Q: The target is anaphase-promoting complex subunit 10 from Demospongiae, possibly only one domain of it. Its sequence is: MQQAEDSGAAPPLEIGSQAVWSLSSSKPGFGIAQLRDDSINTYWQSDGLQPHYVNIQFLMKTETISLYLDYKQDESYTPSKVAVRAGSTFNDLTQIAVVEFTEPEGWIDINVLDKHERPVKAFHFQVVILTNHQNGRDAHIRQVKVFEPKSPDKHEHPATLLPFTSTDYAQILR
The binder is a minibinder of 66 residues, and it starts as: GDDELLDQLFEYMSNLKRMLRSLEEQAASGENPQEIEQQRQAAMRQMQRAYDEAMAVFERMKAAAQ

The two are predicted to dock like this:
Amino acid sequence: MQQAEDSGAAPPLEIGSQAVWSLSSSKPGFGIAQLRDDSINTYWQSDGLQPHYVNIQFLMKTETISLYLDYKQDESYTPSKVAVRAGSTFNDLTQIAVVEFTEPEGWIDINVLDKHERPVKAFHFQVVILTNHQNGRDAHIRQVKVFEPKSPDKHEHPATLLPFTSTDYAQILR
Amino acid sequence: GDDELLDQLFEYMSNLKRMLRSLEEQAASGENPQEIEQQRQAAMRQMQRAYDEAMAVFERMKAAAQ
């Protein structure tokens, strides 16, 4: 099994700092600060009722949500199945992806694409932990990152705005 | 259309106001002051962005109605 390799292409921009984050629950000292601190040695730990979830709210186009999971260290706290939901408000979230993991160790990219394989444009994204390994009750996620769509042409910027698409900063329409 | 987008932006701003209120309550505990401030700043930036977008949508709708 090969390690993940950096291809040398310009990386997509991580935009999670633009978002407002909230968690279904968190043990004190194991919350958003740990989830977002760029360290794989810290983690969010839930301490409430299932299902456990991460809310991400901003007016930005998102193409990829990445999770760092480490079954070797986290065992029964490691998610085994997650869903990504998206919508305009908490009340109109729809499930846009479901991913299963078997003993994951490392970064896992979840493509946030509509049925036409385009990046989803929404104000609210939610990562929901559906099940854990070993039927664990509480969950760990060590990092979550959110990436904007790659530009198909670095010089193709405002001249391609379409009628149902975004402002200059981000695509807002779903 | 623009009507739906404006409604969505107002709902989003309402959600941001609720989150700002929640962050103020969390700040009273004294826990994680740097994280709470980062979240507050992000919410304020998103509020300004949503307001600017709503004004742009409103002006577009006003121009189309004339």
How far can the structures and binding changes discussed here be trusted?

A: All of them, structures and outcomes alike, are computed predictions, and no measurement has confirmed any of them.

Q: Start with A43I. A43 is on the binder's helix 2, where its small side chain only grazes the target's V20. Does this mutation impair predicted binding?

A: Yes, binding is predicted to be impaired, so A43 stays. With I43 the model no longer settles on a reliable placement of the binder. A plausible reason is size: isoleucine is much bulkier than alanine, and there may be no room for it beside V20.

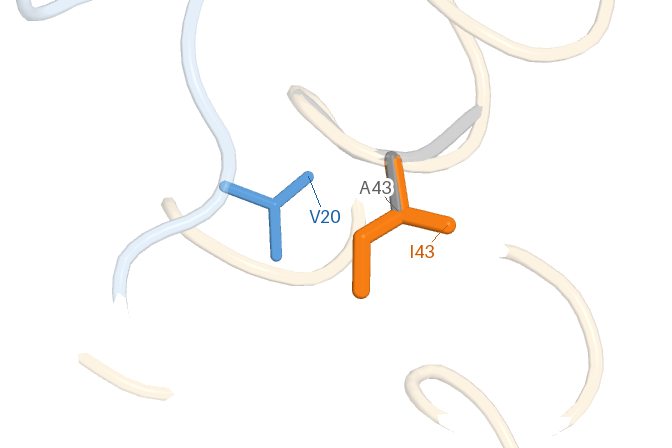
A43I laid onto the earlier design's pose, near the target's V20, with the old side chain in gray, the new one in orange and the target in blue. Here and below, any dashes link polar atoms that lie close in one sampled model; the text follows the consensus of the predictions, so the two can differ.

Q: Next, three mutations together on helix 2: E35D, Q46N and M47L. E35 lies against the target's I32. Q46 hydrogen-bonds to the backbone of the target's Q18 and L59 and rests on F58. M47 has no lasting contact with the target. True or false: this variant is predicted to outperform the working design.

A: True, it is predicted to outperform it, and all three mutations are carried forward. The binder shifts in its pose. D35 still lies against I32 and now hydrogen-bonds to the backbone of I32 and A33. N46 keeps the bond to Q18's backbone, loses the one to L59 and rests on V20. L47 still makes no lasting contact. Elsewhere, the binder's Q39 reaches I32 and A42 reaches V20, while Y12 loses a hydrogen bond to L59's backbone and E11 comes near D92, which is also negative. The shorter acid and amide may suit this closer fit, but the mutations arrive together, so none can be credited alone.

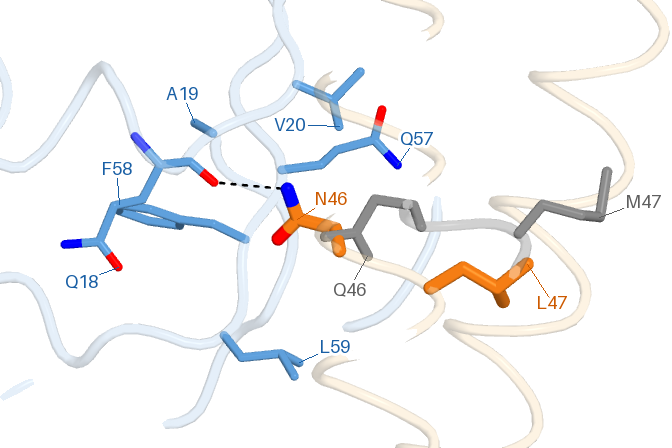
Q46N and M47L, with the target's Q18, A19, V20, Q57, F58 and L59.

Q: N46 now hydrogen-bonds to the backbone of the target's Q18 and rests on V20. Is N46Y expected to increase the binder's affinity?

A: No; a large decrease is expected, and N46 stays. The model finds no dependable pose for the variant, so there are no new contacts to read. Tyrosine replaces a compact amide with a large ring, which is probably too big for this spot and cannot offer the same amide hydrogen bonding.

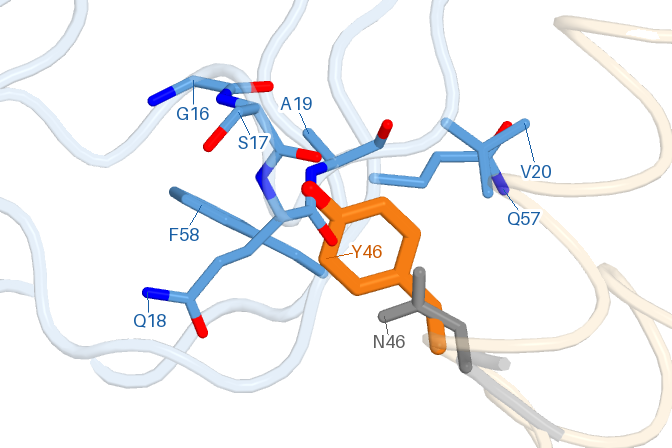
N46Y laid onto the earlier design's pose, with the target's G16, S17, Q18, A19, V20, Q57 and F58.

Q: Another triple: M19F on helix 1, E31L in the loop between the helices, and R49K on helix 2. M19 packs against the target's V20, E31 lightly brushes P28, and R49 hydrogen-bonds to Q18. In terms of predicted binding, is this variant an improvement or a regression?

A: A regression, and a large one by prediction, so all three mutations are dropped. The binder's placement becomes unreliable. R49K keeps the positive charge, whereas E31L swaps a charged side chain for a greasy one and M19F brings in a rigid ring. Any of these could matter, but nothing here separates them.

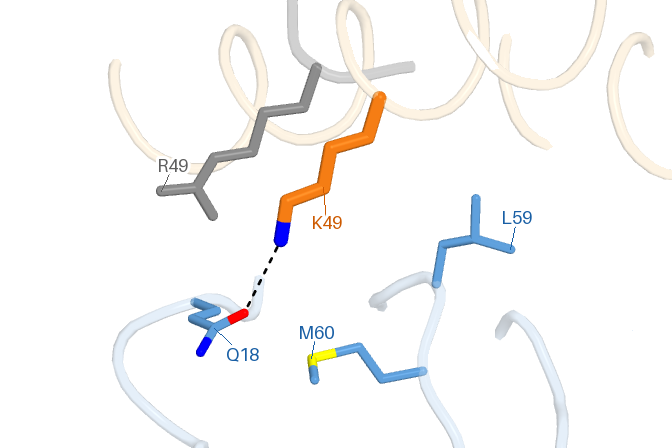
R49K, with the target's Q18, L59 and M60.

Q: Now E53N. E53 is on helix 2 and has no lasting contact with the target in the working design. Is the variant predicted to be a stronger or weaker binder?

A: Weaker, by prediction, so E53 is kept. The binder shifts, and N53 comes to graze the target's L59. That small gain doesn't offset whatever is lost, and the contacts don't show what that is. The mutation does remove a negative charge, which may play a part.

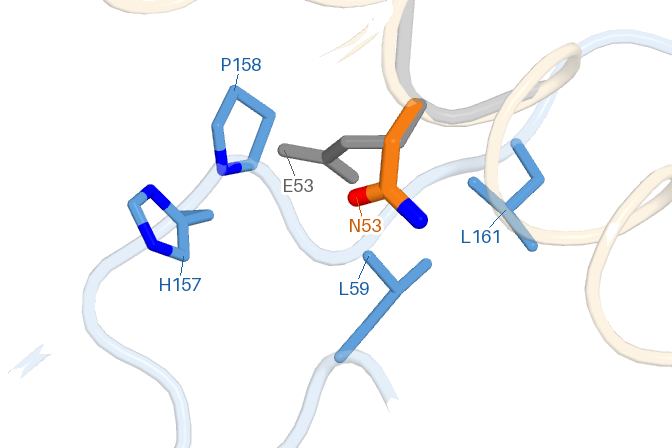
E53N, with the old binder laid onto the new pose and the target's L59, H157, P158 and L161.

Q: A63P is close to the end of helix 2, where A63 doesn't touch the target. Does it improve the predicted affinity?

A: No, the predicted affinity holds about steady, and the working design keeps A63. P63 doesn't touch the target either. The pose shifts and the binder's A43 no longer packs on V20, yet the prediction hardly moves. Proline disrupts helices, but so near the chain's end there is probably little helix left to disturb.

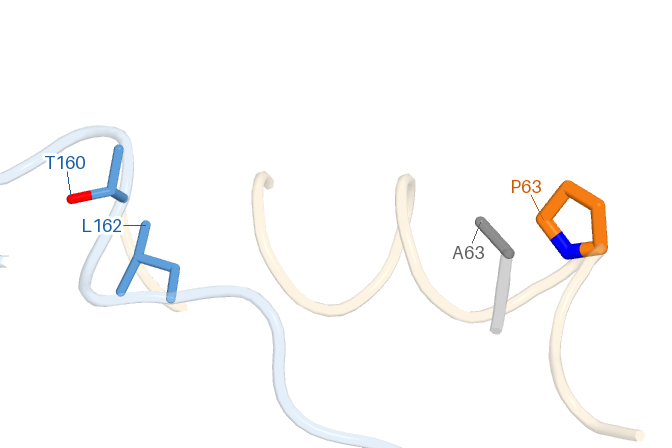
A63P, with the target's T160 and L162.

Q: N15S is on helix 1. N15 just reaches the target's Q57. Does this mutation impair predicted binding?

A: No, it is predicted to improve binding, and S15 joins the working design. S15 hydrogen-bonds to Q57, where N15 made only slight contact. The binder's E11 also no longer sits close to the target's D92, easing a clash of like charges. The small polar serine seems to suit this position, though which of the two changes matters more is unclear.

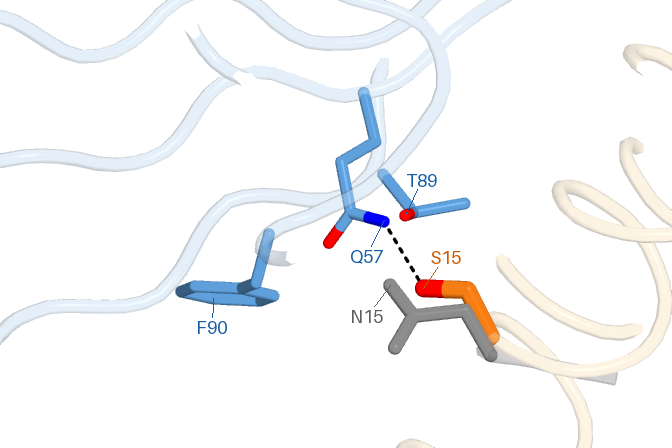
N15S, with the target's Q57, T89 and F90.

Q: Next come L6I on helix 1 and N46D and M55I on helix 2, made together. L6 and M55 have no lasting target contact. N46 hydrogen-bonds to the backbone of the target's Q18 and packs on V20 and F58. True or false: this variant is predicted to outperform the working design.

A: False, it is predicted to underperform by a wide margin, so none of the three is kept. No trustworthy pose emerges. N46D is the only one of them at a contact position, and it puts a negative charge where a neutral amide was bonding. That makes it a natural suspect, but the other two mutations can't be cleared.

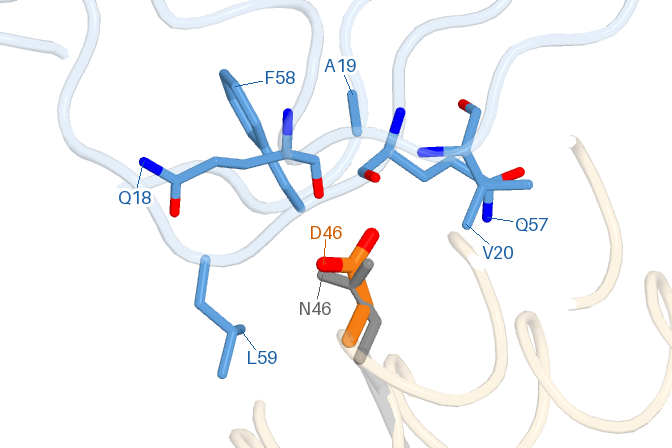
N46D laid onto the earlier design's pose, with the target's Q18, A19, V20, Q57, F58 and L59.

Q: Take L6R and L9F on helix 1 with A54M on helix 2. L9 packs against the target's L59, F123 and L162, while L6 and A54 make no lasting contact. Is this variant expected to increase affinity?

A: No; a large decrease is expected, and the working design is unchanged. The model can't place the variant with confidence. L6R puts a charge where a greasy side chain was, L9F changes the shape of a side chain in direct contact, and A54M adds bulk. The result counts against the set, not against any one member.

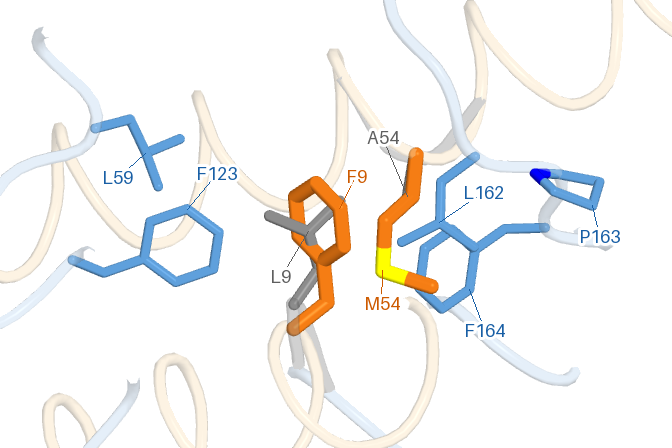
L9F and A54M laid onto the earlier design's pose, with the target's L59, F123, L162, P163 and F164.

Q: Y12W is on helix 1. Y12 packs on the target's F58, L59 and F123. In terms of predicted binding, is the variant an improvement or a regression?

A: Neither; it is predicted to perform about on par, and Y12 stays. W12 keeps all three contacts, and also packs on Q57 and hydrogen-bonds to it. The pose shifts: the binder's M19 packs on V20 and E53 on L59, while S15 loses its hydrogen bond to Q57. Both side chains are large and aromatic, which probably explains why one can stand in for the other.

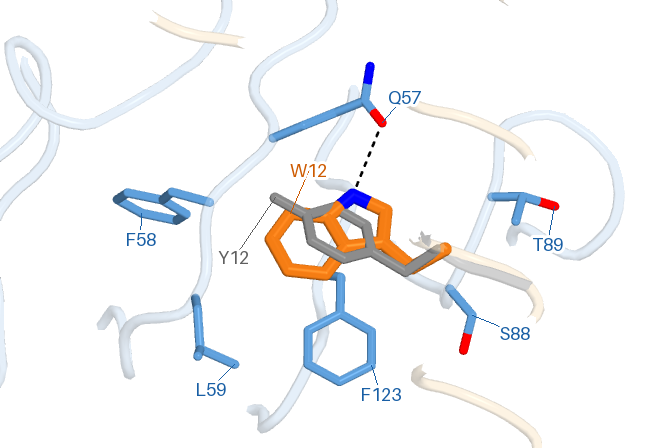
Y12W, with the target's Q57, F58, L59, S88, T89 and F123.

Q: What about N32F, in the loop between the helices? N32 lightly touches the target's P28 and G29. Is the variant predicted to be a stronger or weaker binder?

A: Much weaker, by prediction, so N32 remains. The binder has no dependable placement with F32. Phenylalanine is large and greasy where asparagine is small and polar, so it may crowd this loop, although the slight contacts of N32 don't by themselves explain so large a drop.

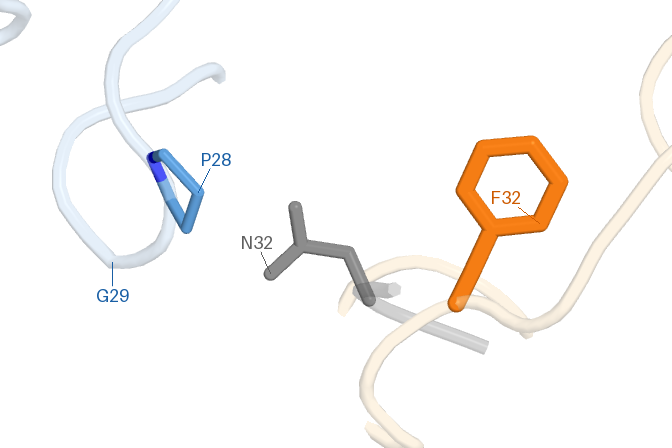
N32F laid onto the earlier design's pose, with the target's P28 and G29.

Q: R45H is on helix 2, and R45 only skims the target's S17. Does this mutation improve the predicted affinity?

A: No, the predicted affinity drops sharply, and R45 is kept. H45 has no lasting contact with the target. The pose shifts, with the binder's M19 gaining V20 and S15 losing its hydrogen bond to Q57. Histidine is shorter than arginine and mostly uncharged at neutral pH, so it may miss what the longer, positive side chain offers. The contacts alone don't account for the size of the loss.

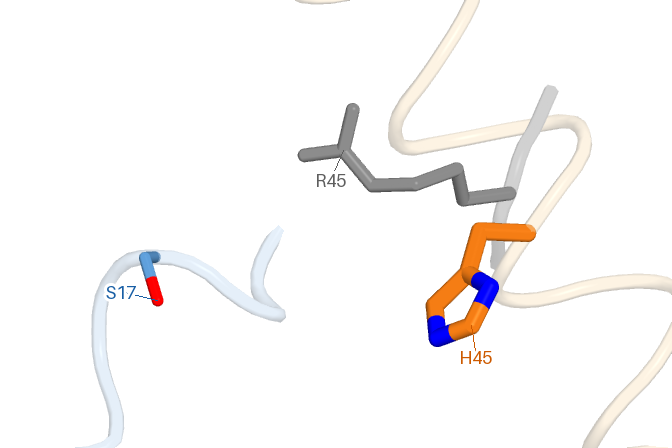
R45H, with the target's S17.

Q: Another set: Q8A and Y12L on helix 1, with V57T on helix 2. Q8 packs on the target's S88 and F123, Y12 on F58, L59 and F123, and V57 on nothing in the target. Does this set impair predicted binding?

A: Yes, binding is predicted to be badly impaired, and all three mutations are set aside. The pose can't be relied on. Q8A trims away a contacting side chain, and Y12L removes the aromatic ring that Y12W retained. Losing that ring is a reasonable suspect, but this variant doesn't isolate it.

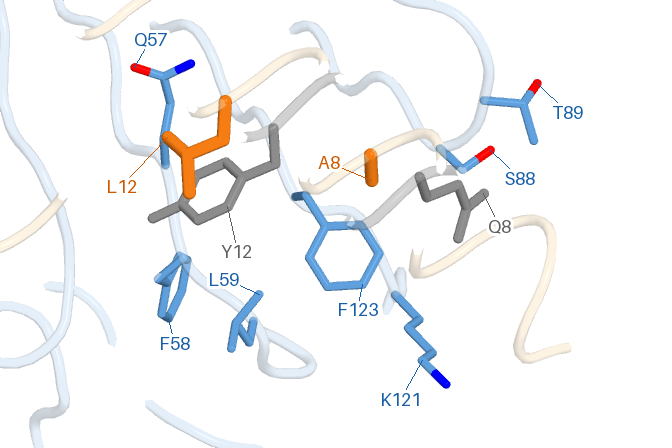
Y12L and Q8A, with the target's Q57, F58, L59, S88, T89, K121 and F123.

Q: Return to helix 2 with R49Q. R49 now makes only slight contact with the target's Q18, L59 and M60. True or false: the variant is predicted to outperform the working design.

A: True, it is predicted to outperform it, and Q49 is carried forward. Q49 only grazes L59, the pose shifts, and the binder's S15 gives up its hydrogen bond to Q57. So the contacts don't explain the gain. One possibility is that a neutral side chain suits this place better than a positive one.

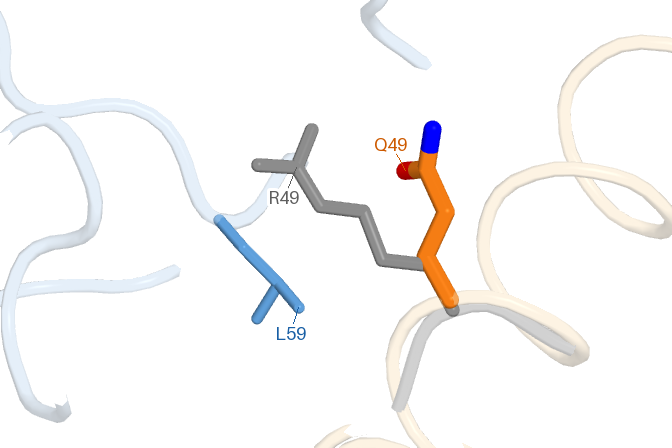
R49Q, with the old binder laid onto the new pose and the target's L59.

Q: A50P is next door, well inside helix 2. A50 barely meets the target's L59. Is it expected to increase affinity?

A: No; a large decrease is expected, and A50 stays. P50 does pack on L59, and the binder's S15 regains its bond to Q57 while L16 packs on V20 and Q57. But L9 loses F123, Y12 loses a hydrogen bond to F58's backbone, and A42 loses V20. Proline in the middle of a helix tends to break or bend it, which could explain why other contacts come apart.

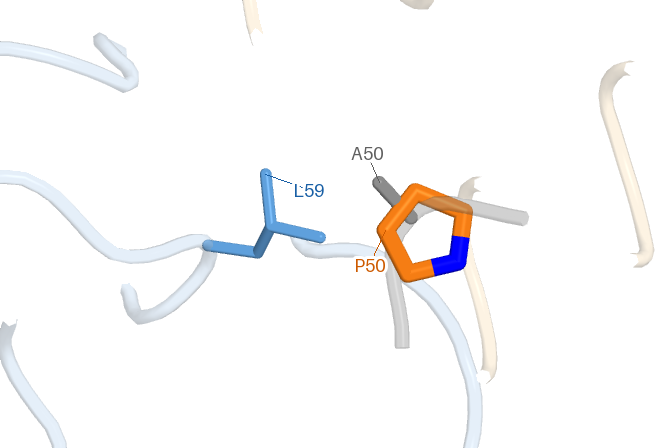
A50P, with the target's L59.

Q: A56I is further along helix 2, at a residue that doesn't touch the target. In terms of predicted binding, is it an improvement or a regression?

A: Neither; it is predicted to be about on par, and A56 is retained. I56 just reaches the target's I172, and after a shift in pose the binder's E53 packs on L162. The added greasy surface finds only a slight contact, which may be why it brings no clear benefit.

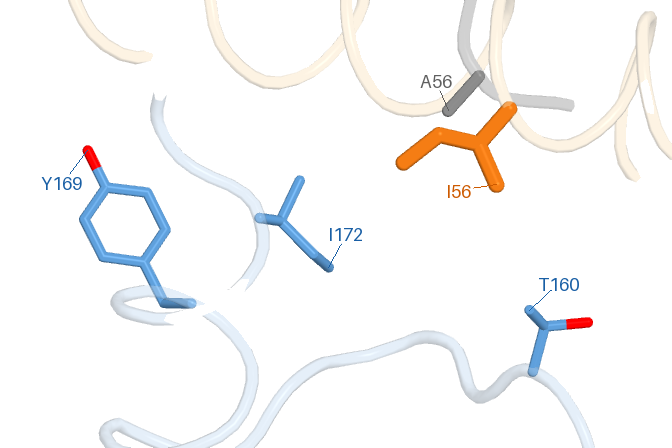
A56I, with the target's T160, Y169 and I172.

Q: Consider Q39W on helix 2. Q39 hydrogen-bonds to the backbone of the target's W21 and packs on W21 and I32. Is the variant predicted to be a stronger or weaker binder?

A: Far weaker, by prediction, so Q39 stays. No reliable pose is found. Tryptophan is much larger than glutamine and lacks its amide group, so it probably can't fit here and keep the same bond to W21's backbone.

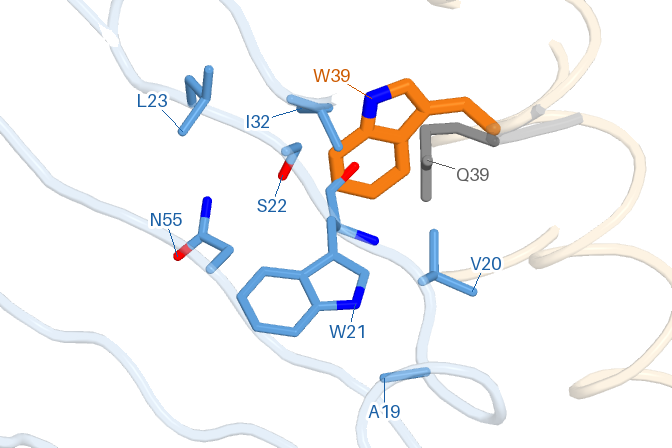
Q39W laid onto the earlier design's pose, with the target's A19, V20, W21, S22, L23, I32 and N55.

Q: And Q39E, at the same residue with the same contacts? It is close to glutamine in size. Does it improve the predicted affinity?

A: No, the predicted affinity again falls steeply, and Q39 is kept. The binder's placement is again uncertain. As size barely changes, the likely problem is swapping the neutral amide for a negative charge at a position that bonds to W21's backbone.

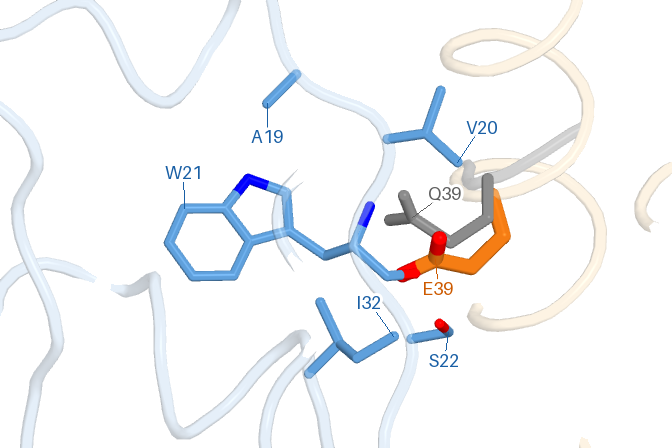
Q39E laid onto the earlier design's pose, with the target's A19, V20, W21, S22 and I32.

Q: Which design comes out best overall, and what does it carry?

A: The best is the working design with N15S, E35D, Q46N, M47L and R49Q, predicted to bind far better than the start. Its sequence is: GDDELLDQLFEYMSSLKRMLRSLEEQAASGENPQDIEQQRQAAMRNLQQAYDEAMAVFERMKAAAQ

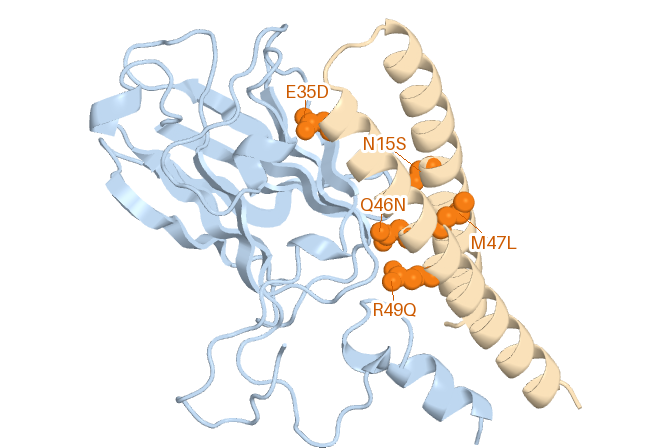
The whole final complex, with the target in pale blue, the binder in pale orange, and the side chains that differ from the start as orange spheres.

Q: So what does this target want from a binder?

A: The predictions favor two helices with different jobs. On helix 1, Y12 is central: it packs on the target's F58, L59 and F123 and hydrogen-bonds to F58's backbone. It wants a large aromatic side chain, since tryptophan holds level, while leucine appears only in a set that fails. L9 on F123 and M19 on V20 supply greasy contact; phenylalanine at either appears only in failed sets, so its own effect is unknown. Position 15 favors a small polar serine. Its bond to Q57 seems dispensable, because the final design lacks it and has S15 against T89 instead.

On helix 2, polar side chains of the right size meet exposed backbone. Q39 bonds to W21 and needs its neutral amide: both a negative charge and a bulky ring fail there on their own. N46 bonds to Q18, and a large ring fails there too; a negative charge also looks risky, though it was only tried in company. D35 bonds to I32 and A33, and its shorter acid arrives as part of a favorable set. A42 and A43 lie against V20, and position 43 should stay small.

Away from the main contacts, the predictions favor keeping R45, E53 and the loop's N32, and a neutral glutamine at 49. Avoid proline in the middle of helix 2, though near its end it is tolerated. Extra greasy bulk at position 56 gains nothing clear. Above all, a new contact is no guarantee: A50P gains several and is still predicted to bind far worse.